# Side-chain changes in a minibinder against a phage gp6-like connector protein

The surface this binder covered was mostly helical, with exposed aliphatic and aromatic side chains, small polar residues and scattered charges, plus a loop along one side. It belongs to a phage gp6-like head-tail connector protein from the Terrabacteria group.

Target sequence: MSVSSNLLNLVKSSLMISESESFADTELSALIESALTLVKSTGVSDTHLLDHDVQSLVLIYVKTFFGFKGDGSVKELPQAFYFLLKQVSISKGT

Starting binder, 63 residues: SEEEEEALAFVIEIIRKNVKKLKGSKGARGPIKRFIESLKLAVKKYPDLLKKVEELEKEIFGN

Folding the sequences together gives this model.
């Protein structure tokens, strides 16, 4: 796990989860790590992972897949996610 | 649409070229599996892309 507490708190704020509520921290951290791994897999360097467009990708990804109860349903990422990921990869990837 | 298909094709190919980074993220394997299933739904109407996503899934998870 390499997720910073600042990014975790940003994601929790976006989901209207208090910083003191820890029930989802493990799932949210795994989702954030997954999103960042996906972004890096397109060639984006670690120096860009704090950029606002990457943060937007992380938020969209987490909001799509975060499900505290884990009902097993498959959620579709919005098409905007794939367009943004392509743009970030072109502009900030190697 | 053609633009949707092109964006999906680009994302699939660049991820495939960098698949080692996805295989190395053990803490994120559950969420990455959910991402792959979501991607399969997104490309369901594009058979060539669905085949590529299925191959990518085997590369990440099937040993």
């Amino acid at each position: 796990m390499s997720v910073s507490s600042n990014l975790l708190n940003l994601v929790k704020s976006s989901l209207m989860i208090s910083e003191s509520e820890s029930f989802a921290d493990t799932e949210l951290s795994a989702l954030i790590e997954s999103a960042l791994t996906l972004v890096k897999s397109t060639g984006v360097s670690d120096t860009h992972l704090l950029d606002h467009d990457v943060q937007s990708l992380v938020l969209i990804y987490v909001k799509t897949f975060f499900g505290f109860k884990g009902d097993g349903s498959v959620k579709e990422l919005p098409q905007a996610f794939y367009f943004l990921l392509k743009q970030v990869s072109i502009s900030k990837g190697t | 649409s053609e633009e949707e298909e092109e964006a999906l094709a680009f994302v699939i190919e660049i991820i495939r070229k960098n698949v080692k980074k996805l295989k190395g993220s053990k803490g994120a394997r559950g969420p990455i599996k959910r991402f792959i299933e979501s991607l399969k739904l997104a490309v369901k109407k594009y058979p060539d892309l669905l085949k590529k996503v299925e191959e990518l899934e085997k590369e990440i998870f099937g040993n």

All structures and mutation effects here came from computation and interface scoring, not from experiments.

The binder's first helix ran from target Q79, Y82 and K86 toward target T37 and S41. A loop crossed target E33 and S34, and the second helix returned over target Y61, F65, L77 and Y82. Below, target residues are always labelled as such, and all others are the binder's. Each mutant was made from and compared with the current lead, the best design up to that point.

## 1. V11I and I32L

V11I in the first helix, together with I32L in the second, was predicted to improve binding. Valine had touched target L85, and the larger isoleucine also reached target Y82. Position 32 stayed marginal, brushing target L38 and S41 in place of S34 and Y61. Elsewhere, K21 lost its hydrogen bond to the backbone of target K40.

Fuller hydrophobic packing at position 11 is a plausible explanation, but neither mutation was tested alone. Both were carried forward.

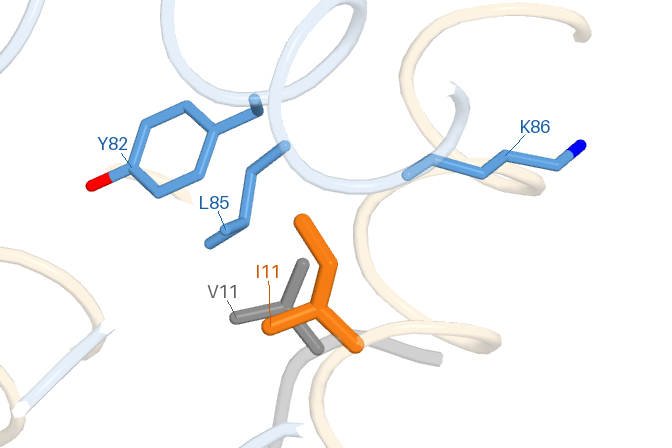
V11I near target Y82, L85 and K86, with the old side chain in gray, the new one in orange and target residues in blue. In every panel, a dashed line is a polar contact in that particular model; the text follows the consensus of the predictions, so the two can differ.

## 2. L39F

L39F, in the second helix, left predicted binding essentially unchanged. Phenylalanine lay against target Y82 just as leucine had, so the ring apparently offered little beyond the existing nonpolar contact. Small shifts elsewhere, including the return of the K21 hydrogen bond, brought no net benefit, and leucine stayed.

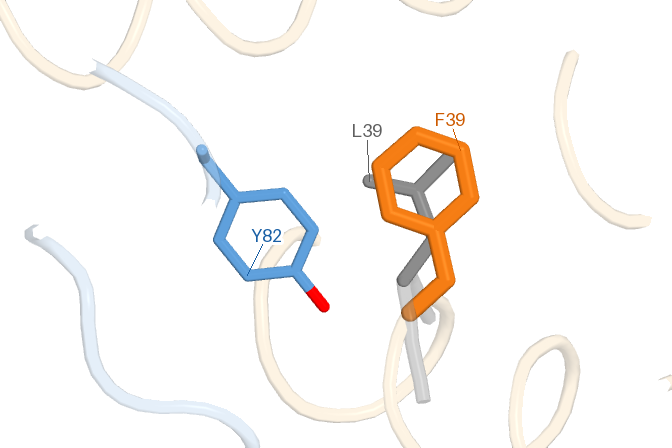
L39F beside target Y82.

## 3. E37D

The calculation was indifferent to E37D in the second helix. Glutamate had only grazed V74 in the target's loop, while aspartate, with the same charge and one less methylene, made firmer contact. That difference seemed to matter little, and the mutation was not kept.

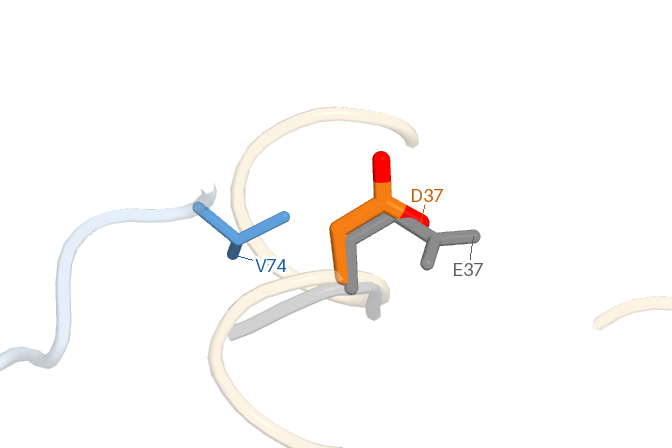
E37D next to target V74.

## 4. A7T

The A7T mutant, altered early in the first helix, was predicted to bind more tightly. Alanine had rested on target F83, whereas threonine lay against target Y82 and K86. Its branched side chain may have filled the space between them better, enough to outweigh the loss of the hydrogen bond from E4 to target Q79. This became the current lead.

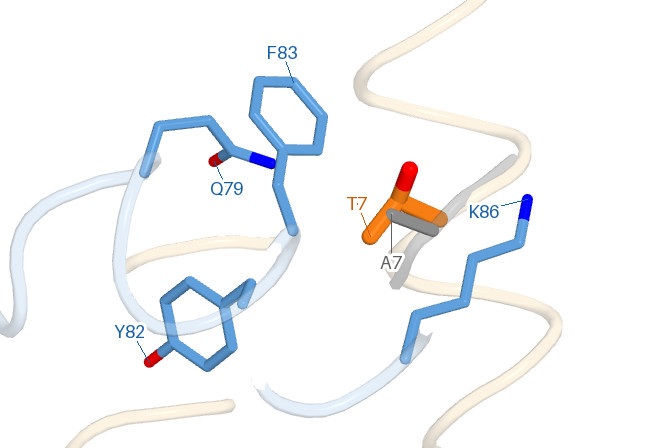
A7T among target Q79, Y82, F83 and K86.

## 5. L22M

L22M, at the end of the first helix, was level with the current lead by the score. The flexible methionine kept leucine's contact with target S41 and extended to target L38. Other first-helix contacts appeared, but P31 and R34 lost their packing against target T37 and Y61, respectively. The gains and losses may have cancelled, and L22 remained.

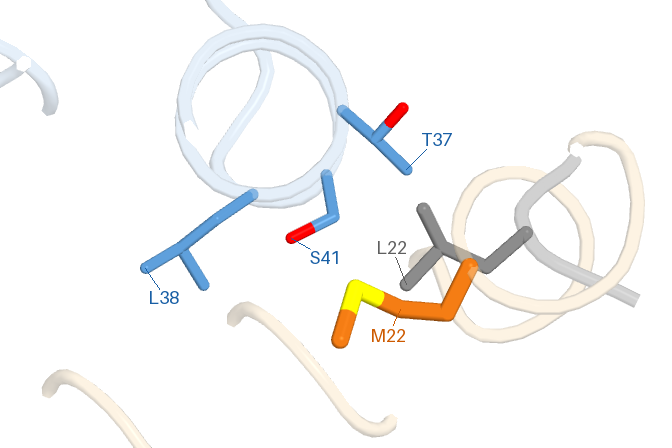
L22M near target T37, L38 and S41, with the old binder superimposed on the new pose.

## 6. F10V

Shrinking a first-helix side chain with F10V made no clear difference to predicted binding. Phenylalanine had covered target K86 and I90, and valine reached only the lysine. Meanwhile, T7 gained a hydrogen bond to target K86, I14 met target S89 and F35 met target L85, which perhaps compensated for the missing ring. The current lead kept F10.

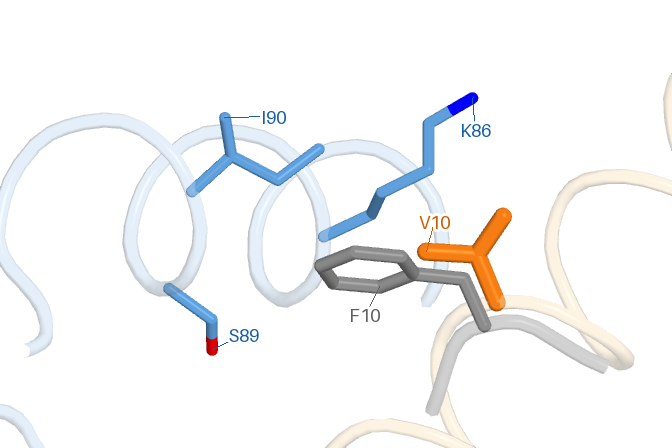
F10V alongside target K86, S89 and I90.

## 7. L39Y

L39Y was predicted to impair binding. Tyrosine still contacted target Y82, as leucine had, while E37 lost touch with target V74 and S38 gained a hydrogen bond to the backbone of target L77.

Since phenylalanine had been tolerated on an earlier lead, the hydroxyl is a likelier culprit than the ring. A polar group pays to shed water, and this one found no hydrogen bond to the target in return. The mutant was dropped.

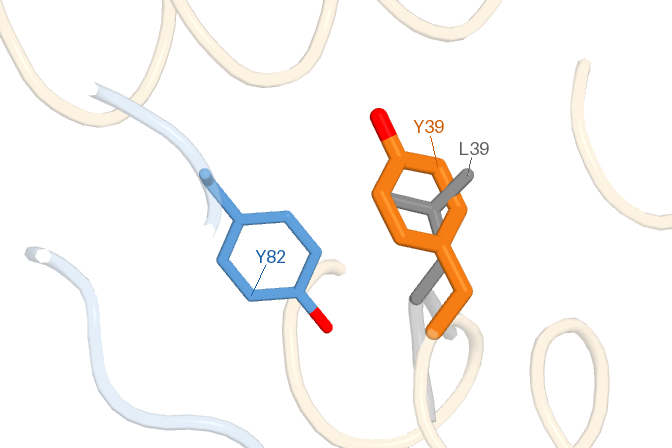
L39Y beside target Y82.

## 8. S38A

S38A, in the second helix, was neither favored nor disfavored by the calculation. Removing the hydroxyl eliminated a hydrogen bond to the backbone of target K75, while packing against target L77 survived. An interface hydrogen bond often just replaces one to water, which may explain why this one was dispensable. Serine was retained.

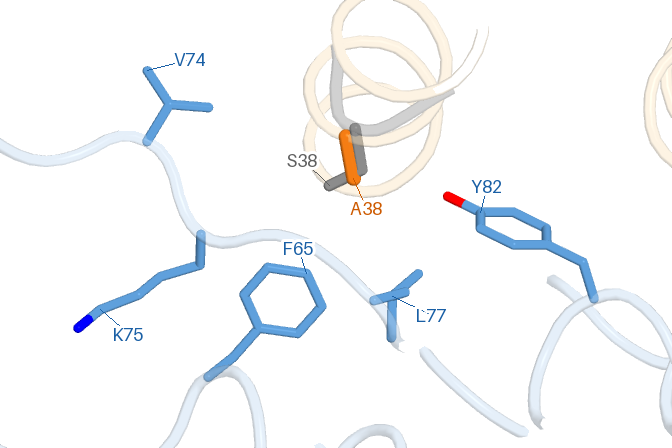
S38A with target F65, V74, K75, L77 and Y82.

## 9. F10E

The F10E mutant was predicted to bind about as well as the current lead. Glutamate gave up the ring's contact with target I90 but stayed against target K86 and formed a salt bridge with it. As with valine, I14 reached target S89 and F35 reached target L85. Position 10 thus appeared to accept quite different chemistries, and it was left as phenylalanine.

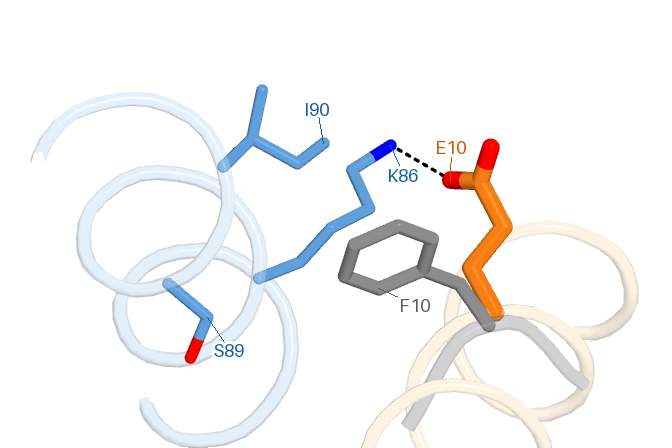
F10E near target K86, S89 and I90.

## 10. R34K and F35Y

The second-helix pair R34K and F35Y was inferior by the score. Arginine had lain against target Y61 and F65, and lysine held only the latter. Tyrosine kept phenylalanine's contacts with target L38, L77 and Y82 and added target Y61.

The cost could have come from losing arginine's flat guanidinium group, which suits aromatic neighbors, or from placing a hydroxyl in a largely nonpolar site. The pair could not separate these possibilities, and neither mutation was kept.

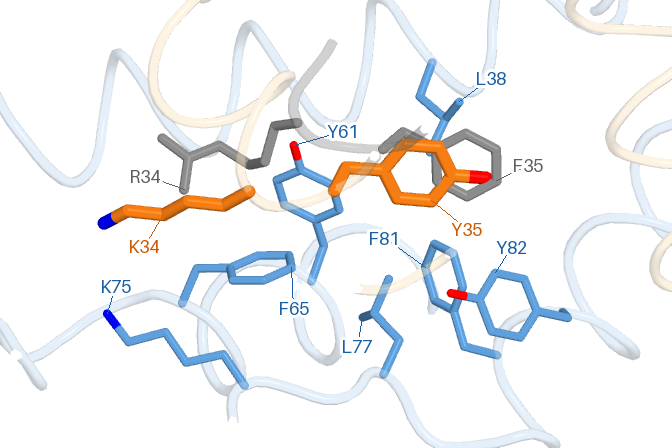
R34K and F35Y amid target L38, Y61, F65, L77 and Y82.

## 11. I14K

The calculation favored I14K, in the first helix. Both side chains contacted target T42, and no salt bridge appeared. Around them, F10 picked up target S89, I15 target L38 and K21 target K40, while P31, R34 and F35 lost some packing.

Lysine can pack with its methylenes while leaving its charge in water, but the contacts did not clearly explain the gain. K14 joined the current lead.

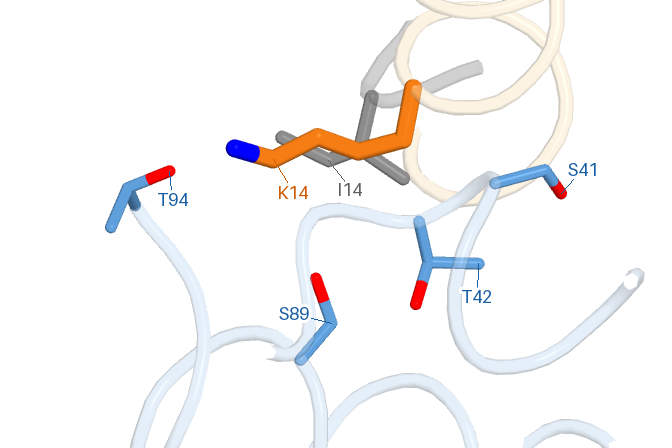
I14K near target S41, T42, S89 and T94.

## 12. K14H

Replacing that new lysine through K14H had no appreciable effect on predicted binding. Histidine preserved the contact with target T42, and nothing else changed. With both residues comparable, and lysine ahead of isoleucine, this site may prefer a side chain with some polar character. Lysine stayed.

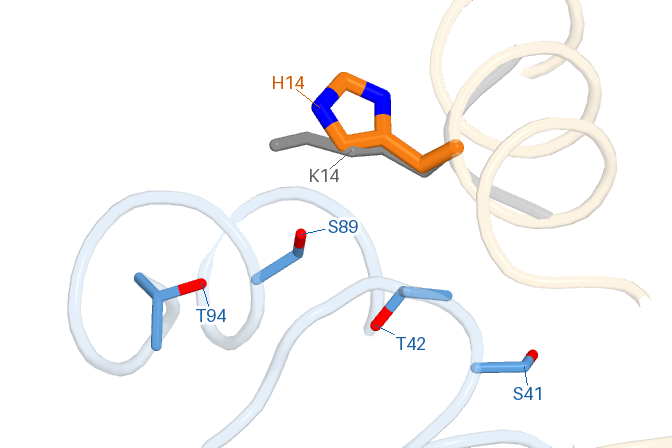
K14H near target S41, T42, S89 and T94.

## 13. K21W and L22N

With K21W and L22N at the end of the first helix, the mutant was predicted to bind more weakly. Lysine had leaned on target K40, whereas tryptophan only skimmed target T37. Asparagine kept leucine's contact with target S41 but lost target T37, and S25 lost both its packing and its hydrogen bond to that threonine.

A bulky ring beside a small polar residue probably fitted this patch poorly, though either could have been responsible. Both were discarded.

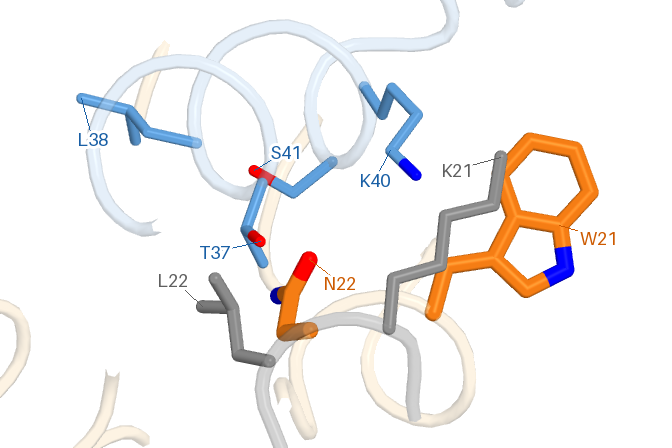
K21W and L22N by target T37, L38, K40 and S41.

## 14. L22Y and L39Q

L22Y with L39Q, replacing a leucine in each contacting helix, was predicted to impair binding severely. Y22 retained target S41 but no longer covered target T37. Q39 stayed against target Y82 and added a hydrogen bond to it. Among other rearrangements, I15 left target L38, K21 left target K40 and S25 lost its hydrogen bond to target E33.

The new hydrogen bond apparently could not make up for disturbing both nonpolar sites. Each mutation's share was unknown, and the current lead stood.

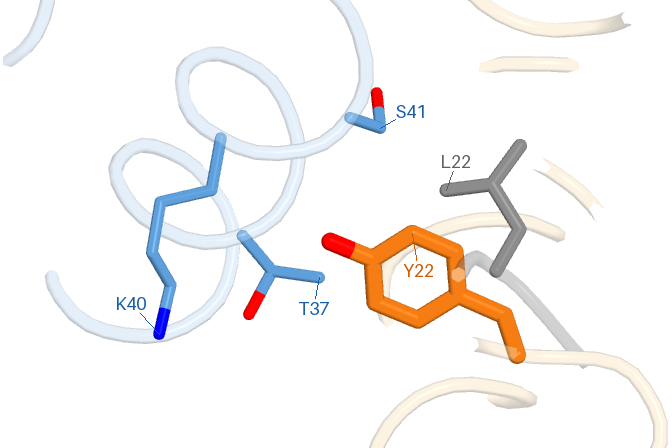
L22Y near target T37, K40 and S41, with the old binder superimposed on the new pose.

## 15. E37D and L39E

Combining E37D with L39E was disfavored by the calculation. Position 37 kept its contact with target V74, but E39 scarcely reached target Y82, where leucine had packed. S38 also switched its hydrogen bond from the backbone of target K75 to target Y82.

Because E37D alone had been neutral on an earlier lead, L39E was the likelier cause, presumably by putting a charge where nonpolar packing had been. Neither was adopted.

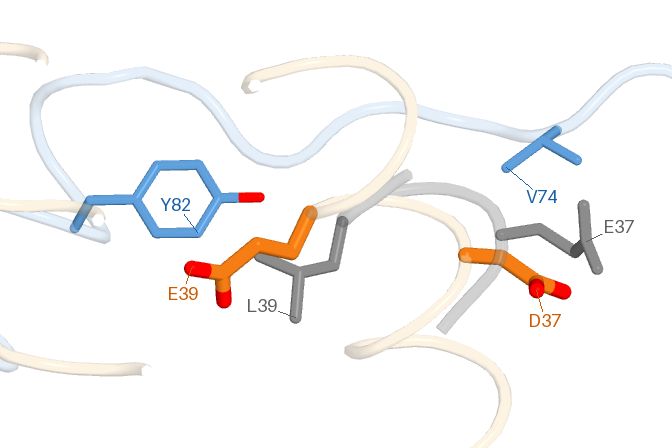
E37D and L39E with target V74 and Y82.

## 16. K21I

K21I was superior by the score. Isoleucine kept lysine's contact with target K40 and added target S41, with no changes elsewhere. The compact hydrophobic side chain may have fitted the helix surface more closely, and removing a positive charge beside a target lysine may also have helped. The mutation was carried forward.

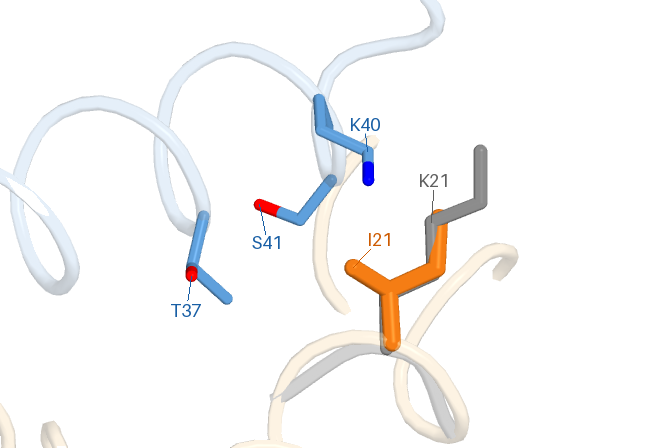
K21I beside target T37, K40 and S41.

## 17. A28S

Predicted binding hardly moved with A28S, in the connecting loop. Serine sat against target E33 and S34 as alanine had, without forming a hydrogen bond to either. S25 lost its hydrogen bond to target E33, and E3 and T7 lost contact with target F83, at no evident cost. Alanine was kept.

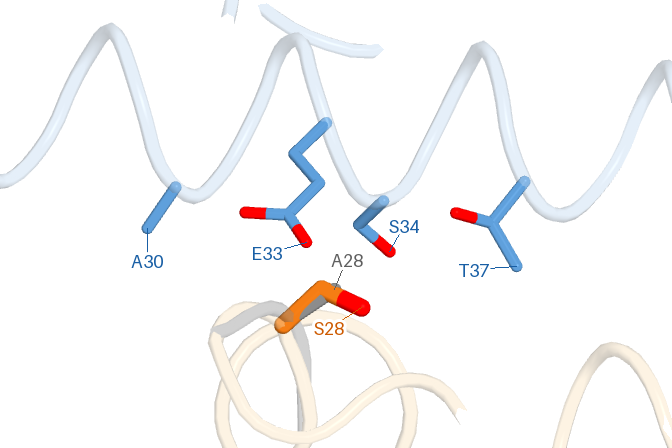
A28S near target A30, E33, S34 and T37.

## The final design and what the target wants

The best design overall was mutant 16, carrying A7T, V11I, I14K, K21I and I32L. It was predicted to bind far more tightly than the starting binder, and its interface was modelled with confidence.

Final sequence: SEEEEETLAFIIEKIRKNVKILKGSKGARGPLKRFIESLKLAVKKYPDLLKKVEELEKEIFGN

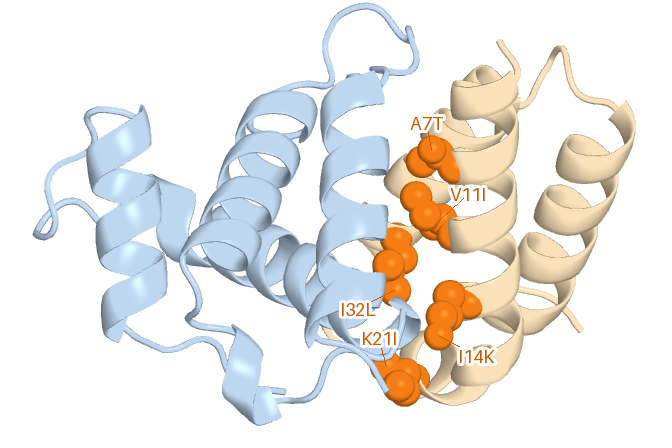
The whole final complex, with the target in pale blue, the binder in pale orange and side chains that differ from the start as orange spheres.

The predictions favored close, largely nonpolar packing around target Y82, supplied by T7, L8, I11, L39 and A42, with F35 covering target L38, Y61 and L77. Threonine was preferred to alanine at position 7, while I11 was supported only in combination with L32. Position 39 accepted leucine or phenylalanine.

Along target T37 to T42, the favored arrangement was isoleucine at 21, leucine or methionine at 22, and lysine or histidine at 14. N18, S25, R34 and S38 supplied hydrogen bonds, although the S38 hydroxyl was dispensable. Position 10 tolerated varied chemistry, and positions 28 and 37 accepted conservative changes.

The predictions argued against polar or charged groups at 39. With less certainty, because these mutations came in pairs, they also argued against asparagine or tyrosine at 22, tryptophan at 21, and lysine at 34 with tyrosine at 35. Overall, they favored well-fitted side chains of moderate size over added polar bonds to the target.